The target's F35 is an aromatic side chain on a helix, flanked by A34 and L36, with D31 one turn earlier. It belongs to the DNA binding domain-containing protein, excisionase family, from Desulfuromonas thiophila. Nearby lie L65 and S66, which begin a second helical stretch running through A69, A70, M72, A73 and A74. A loop containing I23, E24, P25 and V27 borders the site, and R62 adds a positive charge. Most of this surface is apolar, with a few polar groups at its edges.

Target sequence: MTHDRTTTTDPRTTAASLPPATIEPYVTAGDVAAFLGLPENSIYKLALRRQLPSYKLGKSRRFRLSEVAAVMAAGRVEGGADA

The binder is a nanobody, numbered sequentially along the chain shown.

Starting nanobody: QVQLVESGGGLVQAGGSLRLSCAVSGRTSSILITGWFRQAPGKEREFVAGILWSSETTYVADSAKGRFTISRDNAKNSVYLQMDSLKPEDTALYYCAAMVLRGGYFSEPGSATVYWGQGTQVTVSS

Structure prediction before any mutation:
């Protein structure tokens, strides 16, 4: 089991010189599915095909909304290359 | 509880412009992302544009790039979709959706809820 810092009591993710946009939540496949109006399995399929970056956090897989939104804006669902 | 109210829809001639608004009210301290989706009759609902609340980074679907711009007004908790160079193909019911961190606490990743507005109709005539 990878040691994950699941405690959020100290979100010191920003340094003094970092842009203010460095704080970003990680959400579940279910959250992503609900937002996009897709079945949850579709989110896992995108992750397995590496069309949507994902991250292991403990026993669950998480997603960054910035990457989700970018994939949706590009219209990329499969293939990996812009088609 | 969060409420989303879309406005600004209507009938417009092709080539025209329209500005949609999504007013987000209620317990809104933890909005993660707000987005616009649209659904034309007989078609699947599709993503149009989105904005991350924390960074104000915006995303616009390829079908709308160069024509649509999403923005927000922090003071009003409102998100806007400026639609220019409208085409008949843009005719659809436009929905605002927001993902909000649910429950107020902490410290449970993935405790989010998605809220949807009722939609506002955009009709583009030639």
């Amino acid at each position: 089991m990878t040691h994950d810092r699941t405690t959020t009591t100290d979100p010191r993710t920003t340094a003094a010189s970092l842009p203010p946009a460095t704080i970003e939540p990680y959400v579940t496949a279910g959250d992503v599915a609900a937002f996009l109006g897709l079945p949850e399995n579709s989110i896992y399929k995108l992750a397995l095909r590496r069309q949507l970056p994902s991250y292991k956090l403990g026993k669950s897989r998480r997603f960054r909304l910035s990457e989700v939104a970018a994939v949706m804006a590009a219209g990329r669902v499969e293939g990996g290359a812009d088609a | 509880q969060v409420q989303l109210v879309e406005s600004g829809g209507g009938l417009v001639q092709a080539g025209g412009s329209l500005r949609l608004s999504c007013a987000v009210s209620g317990r809104t301290s933890s909005i993660l992302i707000t987005g616009w989706f649209r659904q034309a009759p007989g078609k699947e609902r599709e993503f149009v544009a989105g904005i991350l609340w924390s960074s104000e980074t915006t995303y616009v679907a390829d079908s709308a790039k160069g024509r649509f711009t999403i923005s927000r007004d922090n003071a009003k908790n409102s998100v806007y979709l400026q639609m220019d160079s409208l085409k008949p193909e843009d005719t659809a019911l436009y929905y605002c959706a927001a993902m909000v961190l649910r429950g107020g606490y902490f410290s449970e990743p993935g405790s989010a809820t998605v809220y949807w507005g009722q939609g506002t109709q955009v009709t583009v005539s030639s």

In the starting model, the binder's I33, F37, A97, M99 and V114 all met F35 of the target. L32 and L52 reached L65, while Y59 lay along S66, A69 and A70. F47 covered M72 and A73. Structures and effects on binding alike were computed with a structure prediction model; none was measured.

### Round 1: V114S

This substitution replaced a valine in CDR3 with serine. The predicted effect was positive, and S114 entered the parent sequence. Both V114 and S114 rested against the target's A34 and F35, so the direct contacts hardly changed. Nearby, the binder's A112 gained contact with D31 of the target. Serine is smaller than valine, which may have let the loop settle more comfortably, though the contacts alone do not establish this.

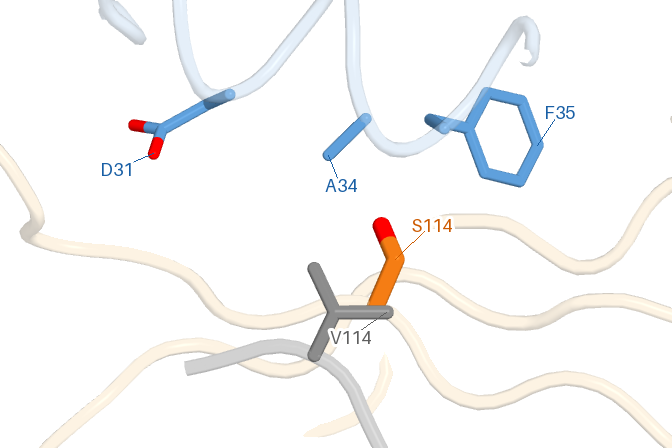
V114S in close-up, with the old side chain gray, the new one orange, and target residues D31, A34 and F35 blue. In every panel, a dashed line is a polar contact in that particular model; the text goes by what most predictions agree on, which may be fewer bonds.

### Round 2: S107G and A112F

Two CDR3 substitutions were made together, and the variant ranked far lower than the parent sequence, which stayed unchanged. Before, the backbone of S107 hydrogen-bonded to the target's R62, and A112 sat against D31. Neither new residue was placed reliably by the model. Phenylalanine is much bulkier than alanine and may not have fitted beside D31, but the pair cannot show how much of the loss belonged to either change.

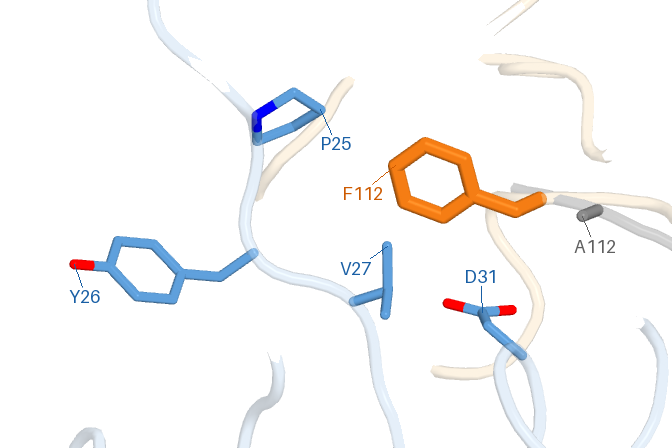
A112F in close-up, with target residues P25, Y26, V27 and D31.

### Round 3: A112G

Here A112 was changed alone, to glycine. The predicted effect was strongly negative, so alanine was kept. A112 had made a small contact with the target's D31; G112 only grazed it. Glycine has no side chain to fill that space and also makes a loop more flexible, a plausible reason for a large drop from the loss of a single methyl group.

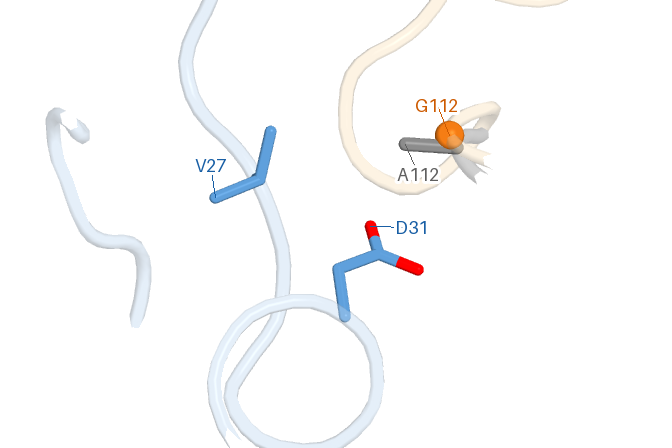
A112G in close-up, with target residues V27 and D31.

### Round 4: S114N

Asparagine replaced the serine introduced at position 114. It ranked far lower, and S114 remained in the parent sequence. S114 had lain against A34 and F35 of the target, whereas the model could not place N114 with confidence. Asparagine's larger polar amide was probably harder to accommodate beside that apolar pair than serine's small hydroxyl.

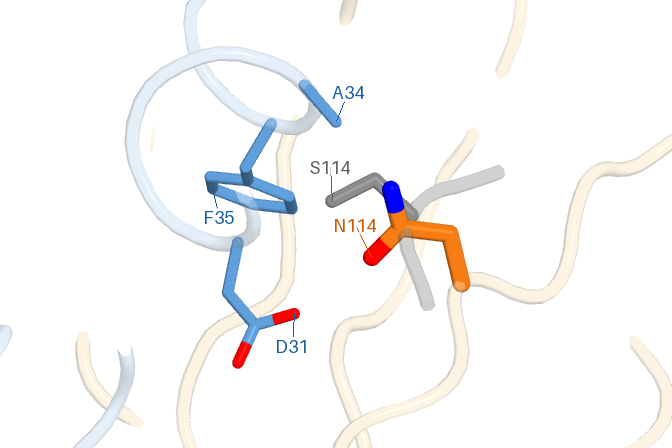
S114N in close-up, with target residues D31, A34 and F35.

### Round 5: Y59L

In CDR2, leucine took the place of Y59. The predicted effect was negative by a wide margin, leaving the parent sequence as it was. Y59 had spread across S66, A69 and A70 on the target's second helix, but L59 had no dependable position in the model. Leucine lacks tyrosine's broad aromatic ring and its hydroxyl, so it probably could not cover the same small residues as well.

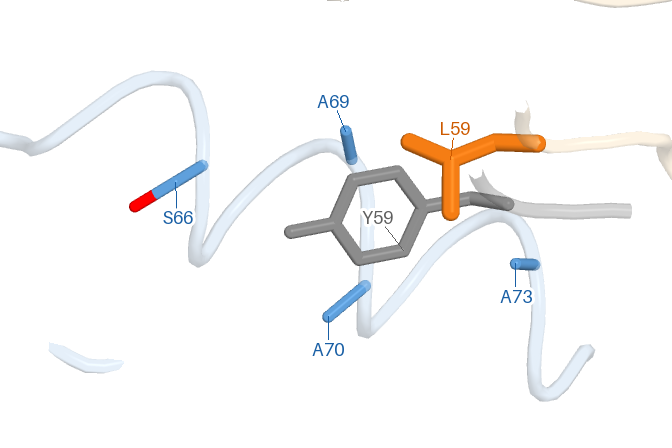
Y59L in close-up, with target residues S66, A69, A70 and A73.

### Round 6: I33L

Isoleucine 33, in CDR1, became leucine. The variant ranked lower, though the fall was not among the large ones, and I33 was retained. Both side chains touched the target's F35 and L65, and the backbone of A112 even gained a hydrogen bond to D31. The listed contacts therefore do not explain the result. The two residues differ in where they branch, so a subtle difference in fit is possible.

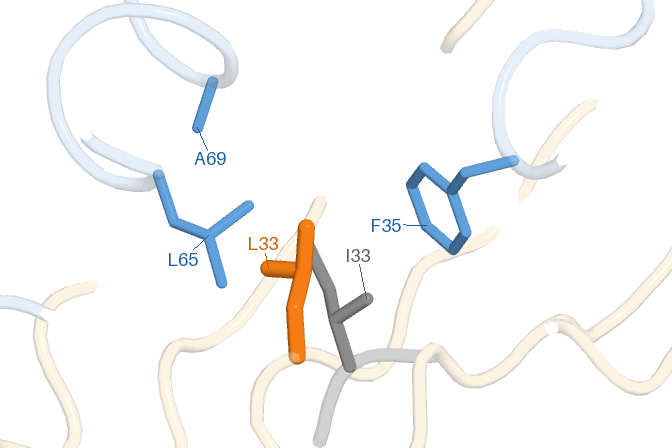
I33L in close-up, with target residues F35, L65 and A69.

### Round 7: L52F

Phenylalanine was substituted for L52 in CDR2. It ranked far lower than the parent sequence and was not carried forward. L52 had nestled against L65 and S66 of the target; F52 could not be placed reliably. Both residues are apolar, so the likelier problem was the size of the aromatic ring.

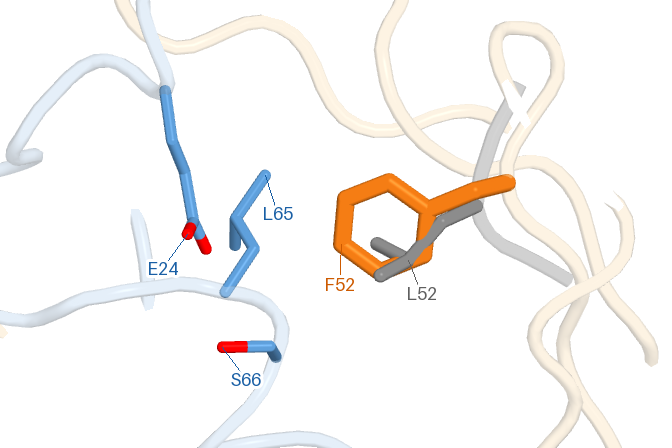
L52F laid onto the earlier design's pose, with target residues E24, L65 and S66.

### Round 8: L52Y

The same leucine was next changed to tyrosine. Again the predicted effect was strongly negative, and L52 stayed. The contacts at stake were the same, with L65 and S66 of the target, and Y52 likewise lacked a trustworthy placement. Tyrosine keeps the large ring and adds a hydroxyl, so the added polarity did not rescue an aromatic residue here. Bulk remains the simplest inference for both variants.

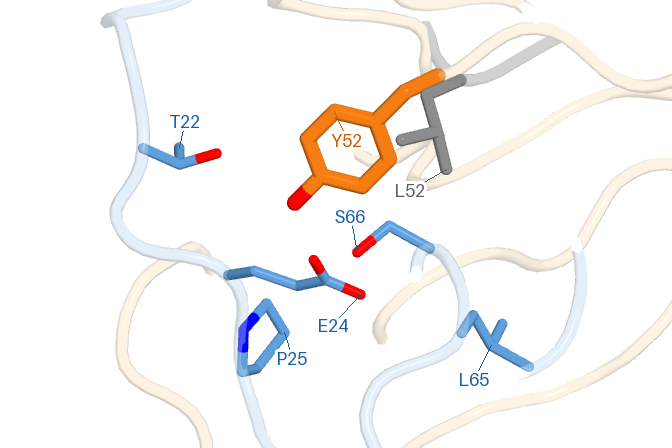
L52Y in close-up, with target residues T22, E24, P25, L65 and S66.

### Round 9: L32Y

Tyrosine replaced L32 in CDR1. The predicted effect was positive, and Y32 joined S114 in the parent sequence. L32 had touched only P25 and L65 of the target. Y32 kept both, added contact with E24 and V27, and its side chain hydrogen-bonded to E24 and to the backbone of P25 and L65. Elsewhere, the binder's Y105 gained contact with I23 and a backbone-to-backbone hydrogen bond with the target's Y26, and W116 met F35, while L52 lost its contact with L65. Tyrosine probably suited this mixed patch because it offers both an apolar ring and a polar hydroxyl.

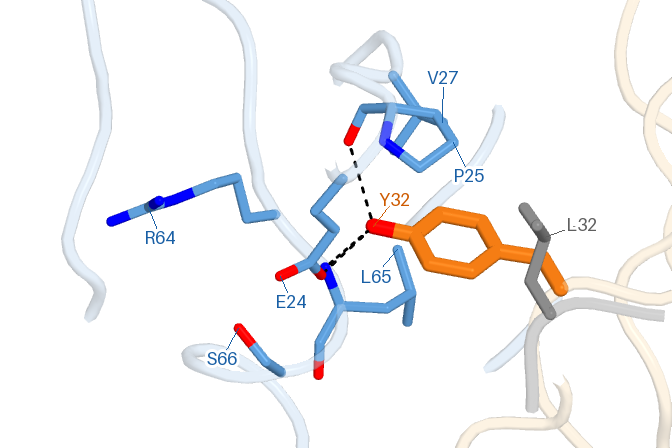
L32Y in close-up, with target residues E24, P25, V27, R64, L65 and S66.

### Round 10: F106H

This round put histidine in place of F106 in CDR3. It ranked far lower, and the parent sequence kept its phenylalanine. F106 had been in contact with Y26 and L57 of the target, but H106 had no reliable position. Histidine is smaller and more polar, and so probably a poorer partner for these largely apolar neighbors.

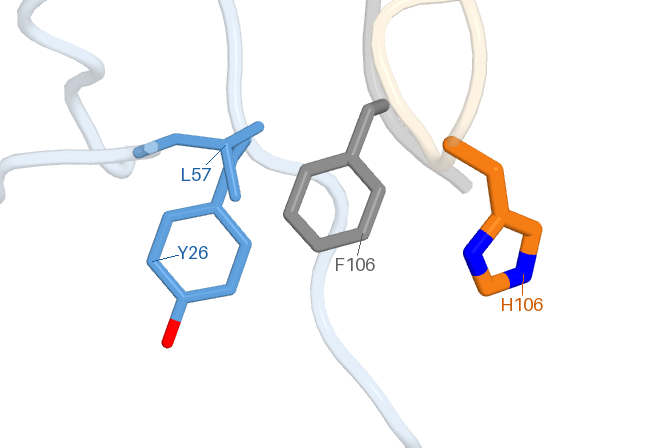
F106H laid onto the earlier design's pose, with target residues Y26 and L57.

### Round 11: G35W

Glycine 35, in CDR1, was exchanged for tryptophan. The predicted effect was negative, and large, so the glycine stayed. G35 had made only marginal contact with the target's F35, and the model did not settle W35 with confidence. Aromatic residues often pair well, but the space near F35 was probably too tight for so large a side chain.

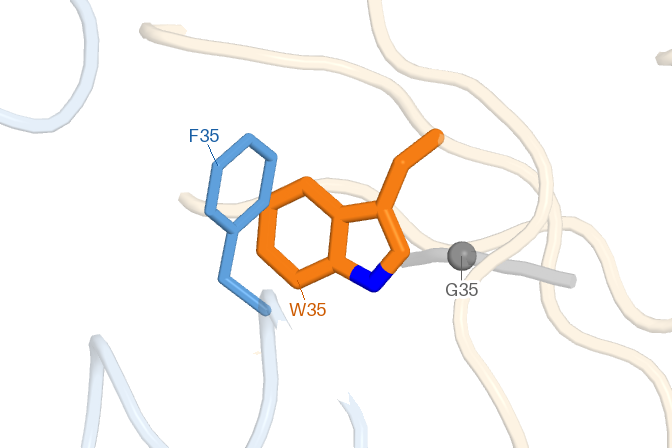
G35W in close-up, with target residue F35.

### Round 12: S114D

Position 114 was revisited with aspartate. This variant ranked far lower, and S114 was kept. In the parent sequence, S114 touched A34 and F35 of the target, and its side chain hydrogen-bonded to the backbone of F35. D114 had no dependable placement. A negative charge beside these apolar side chains was probably costly to bury.

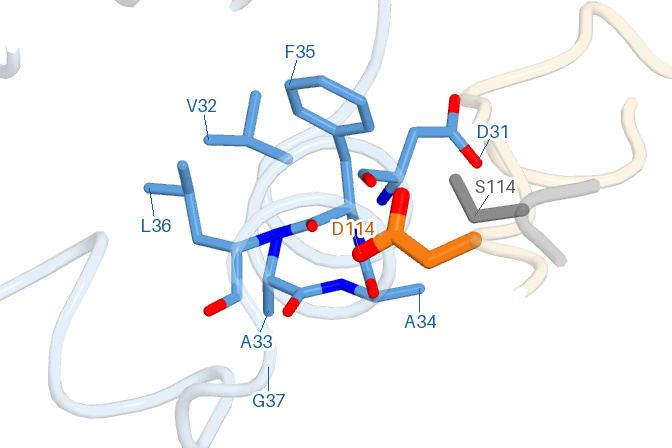
S114D laid onto the earlier design's pose, with target residues D31, V32, A33, A34, F35, L36 and G37.

### Round 13: S54P and Y105T

One substitution fell in CDR2 and the other in CDR3. Together their predicted effect was strongly negative, and neither was adopted. S54 had only brushed T22 of the target. Y105 had done more, resting on I23 and P25 and forming a backbone-to-backbone hydrogen bond with Y26. Neither P54 nor T105 was placed reliably. Threonine lacks tyrosine's ring and would cover less apolar surface, but proline's rigidity could also have mattered, and this pair does not separate the two.

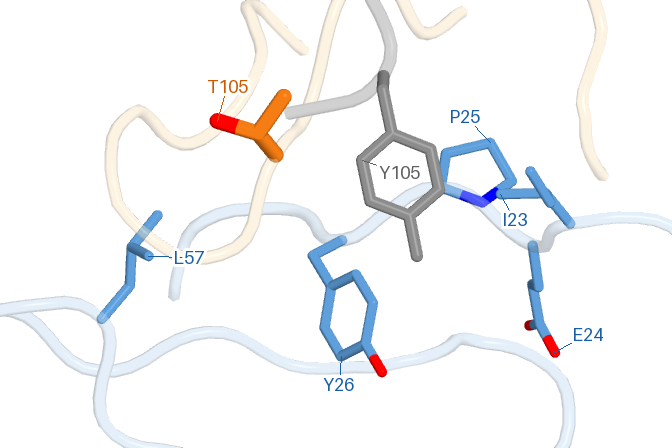
Y105T laid onto the earlier design's pose, with target residues I23, E24, P25, Y26 and L57.

### Round 14: S54E and A98V

Position 54 changed again, this time alongside A98 in CDR3. The variant ranked higher, and both substitutions entered the parent sequence. E54 made slight contact with the target's A21, where S54 had brushed T22; A98 and V98 alike only grazed F35. Meanwhile Y105 and S107 lost backbone-to-backbone hydrogen bonds with Y26, and S107 lost its contact with V27. These contacts do not explain the gain, and it cannot be assigned to either change.

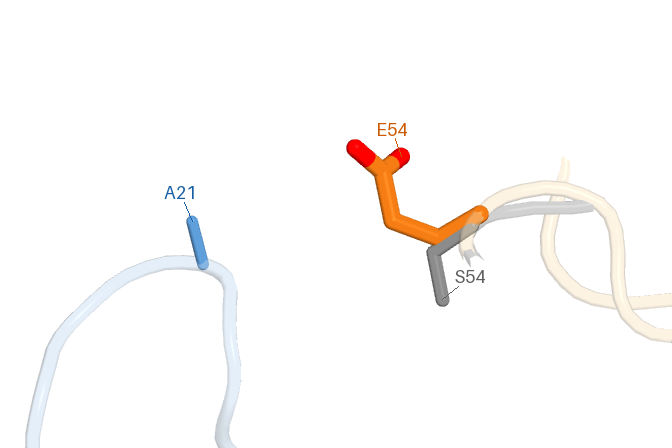
S54E, with the old binder laid onto the new pose, and target residue A21.

### Round 15: I33L and G35R

Two CDR1 positions were altered at once. The pair ranked far lower, and the parent sequence kept I33 and G35. I33 had lain against F35 and L65 of the target, with G35 just reaching F35; neither replacement had a reliable position. I33L had been unfavorable alone in an earlier parent, but G35R was not tested separately. Arginine's size and charge may have fitted poorly near F35.

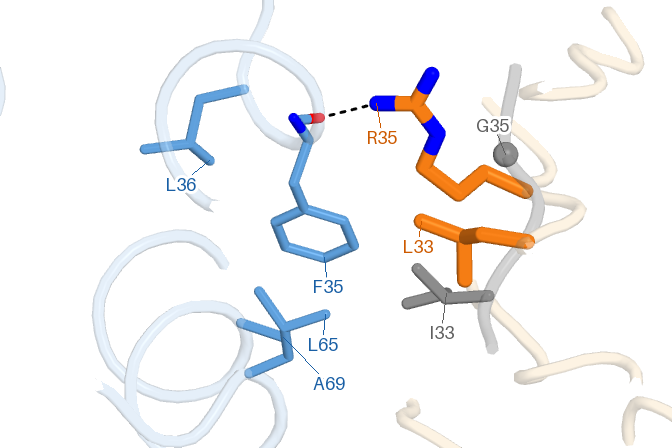
I33L and G35R in close-up, with target residues F35, L36, L65 and A69.

### Round 16: E108R

Arginine replaced E108 in CDR3, reversing its charge. The predicted effect was neutral: the variant ranked about level with the parent sequence, which was left unchanged. Neither E108 nor R108 held a steady contact with the target, which probably explains why even a reversed charge mattered little.

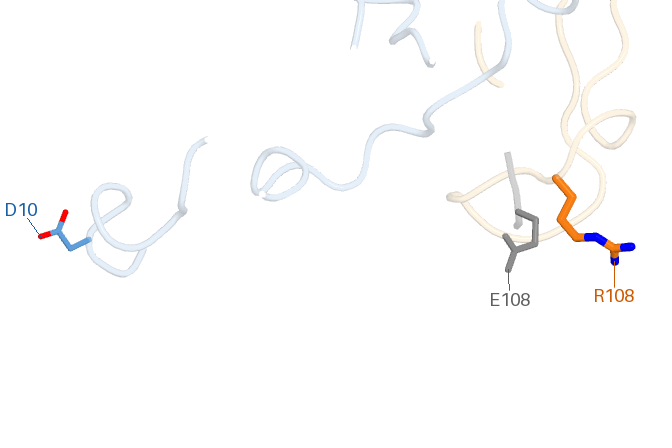
E108R in close-up, with target residue D10.

### Round 17: S114D

Aspartate was placed at position 114 once more, now in the parent sequence carrying E54 and V98. It again ranked far lower, and S114 stayed. Serine's contacts with A34 and F35 of the target gave way to an uncertain placement for D114. The altered background did not make the substitution acceptable, in keeping with the idea that a charge is poorly suited to this apolar spot.

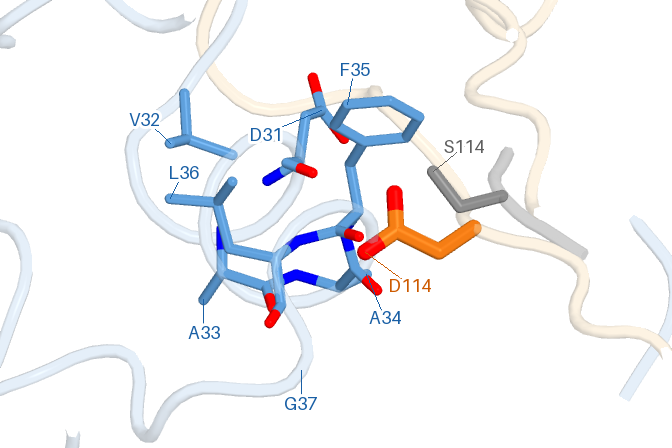
S114D laid onto the earlier design's pose, with target residues D31, V32, A33, A34, F35, L36 and G37.

### The final design

The best-ranked design was the one from round 14, which carries V114S, L32Y, S54E and A98V. It ranked far higher than the starting nanobody, with a confidently modelled interface, though whether it binds in reality is unknown.

Final sequence: QVQLVESGGGLVQAGGSLRLSCAVSGRTSSIYITGWFRQAPGKEREFVAGILWESETTYVADSAKGRFTISRDNAKNSVYLQMDSLKPEDTALYYCAVMVLRGGYFSEPGSATSYWGQGTQVTVSS

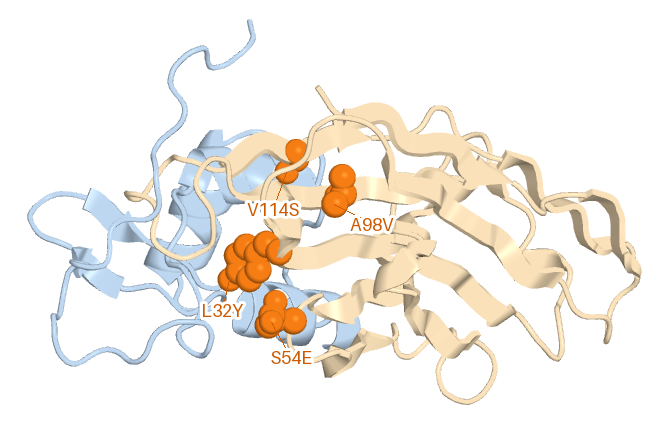
The whole final complex, with the target pale blue, the binder pale orange, and side chains that differ from the start shown as orange spheres.

### What this target wants from a binder

The predictions favor an apolar binder surface around the target's F35 and L65, with polar groups only where they find a partner. At position 32, tyrosine was preferred to leucine: its ring covers P25, V27 and L65 while its hydroxyl serves the polar groups nearby. Position 33 favored isoleucine over leucine, and position 52 favored leucine over either aromatic residue tried. Y59 appears valuable along S66, A69 and A70, where leucine was a poor substitute.

In CDR3, small residues were favored at two positions. Alanine suited 112 beside D31; glycine did not, and phenylalanine failed in a pair. Serine was preferred at 114, where valine was workable but asparagine and aspartate were strongly disfavored. F106 was better left aromatic and apolar than changed to histidine. Y105 may matter too, but threonine was tested there only together with S54P.

Other contacts in the final model, including F37 and W116 at F35 and L36, F47 at M72 and A73, and D62's backbone at A73, were never tested by substitution. Their importance is inferred from position alone.

The predictions advise against large side chains at position 35, clearly for tryptophan and less certainly for arginine, which was tried only with I33L. They also advise against placing a charge at 114. Position 108, which has no steady contact, tolerated a reversed charge. The benefit of S54E with A98V should be treated as belonging to the pair until each is tested alone.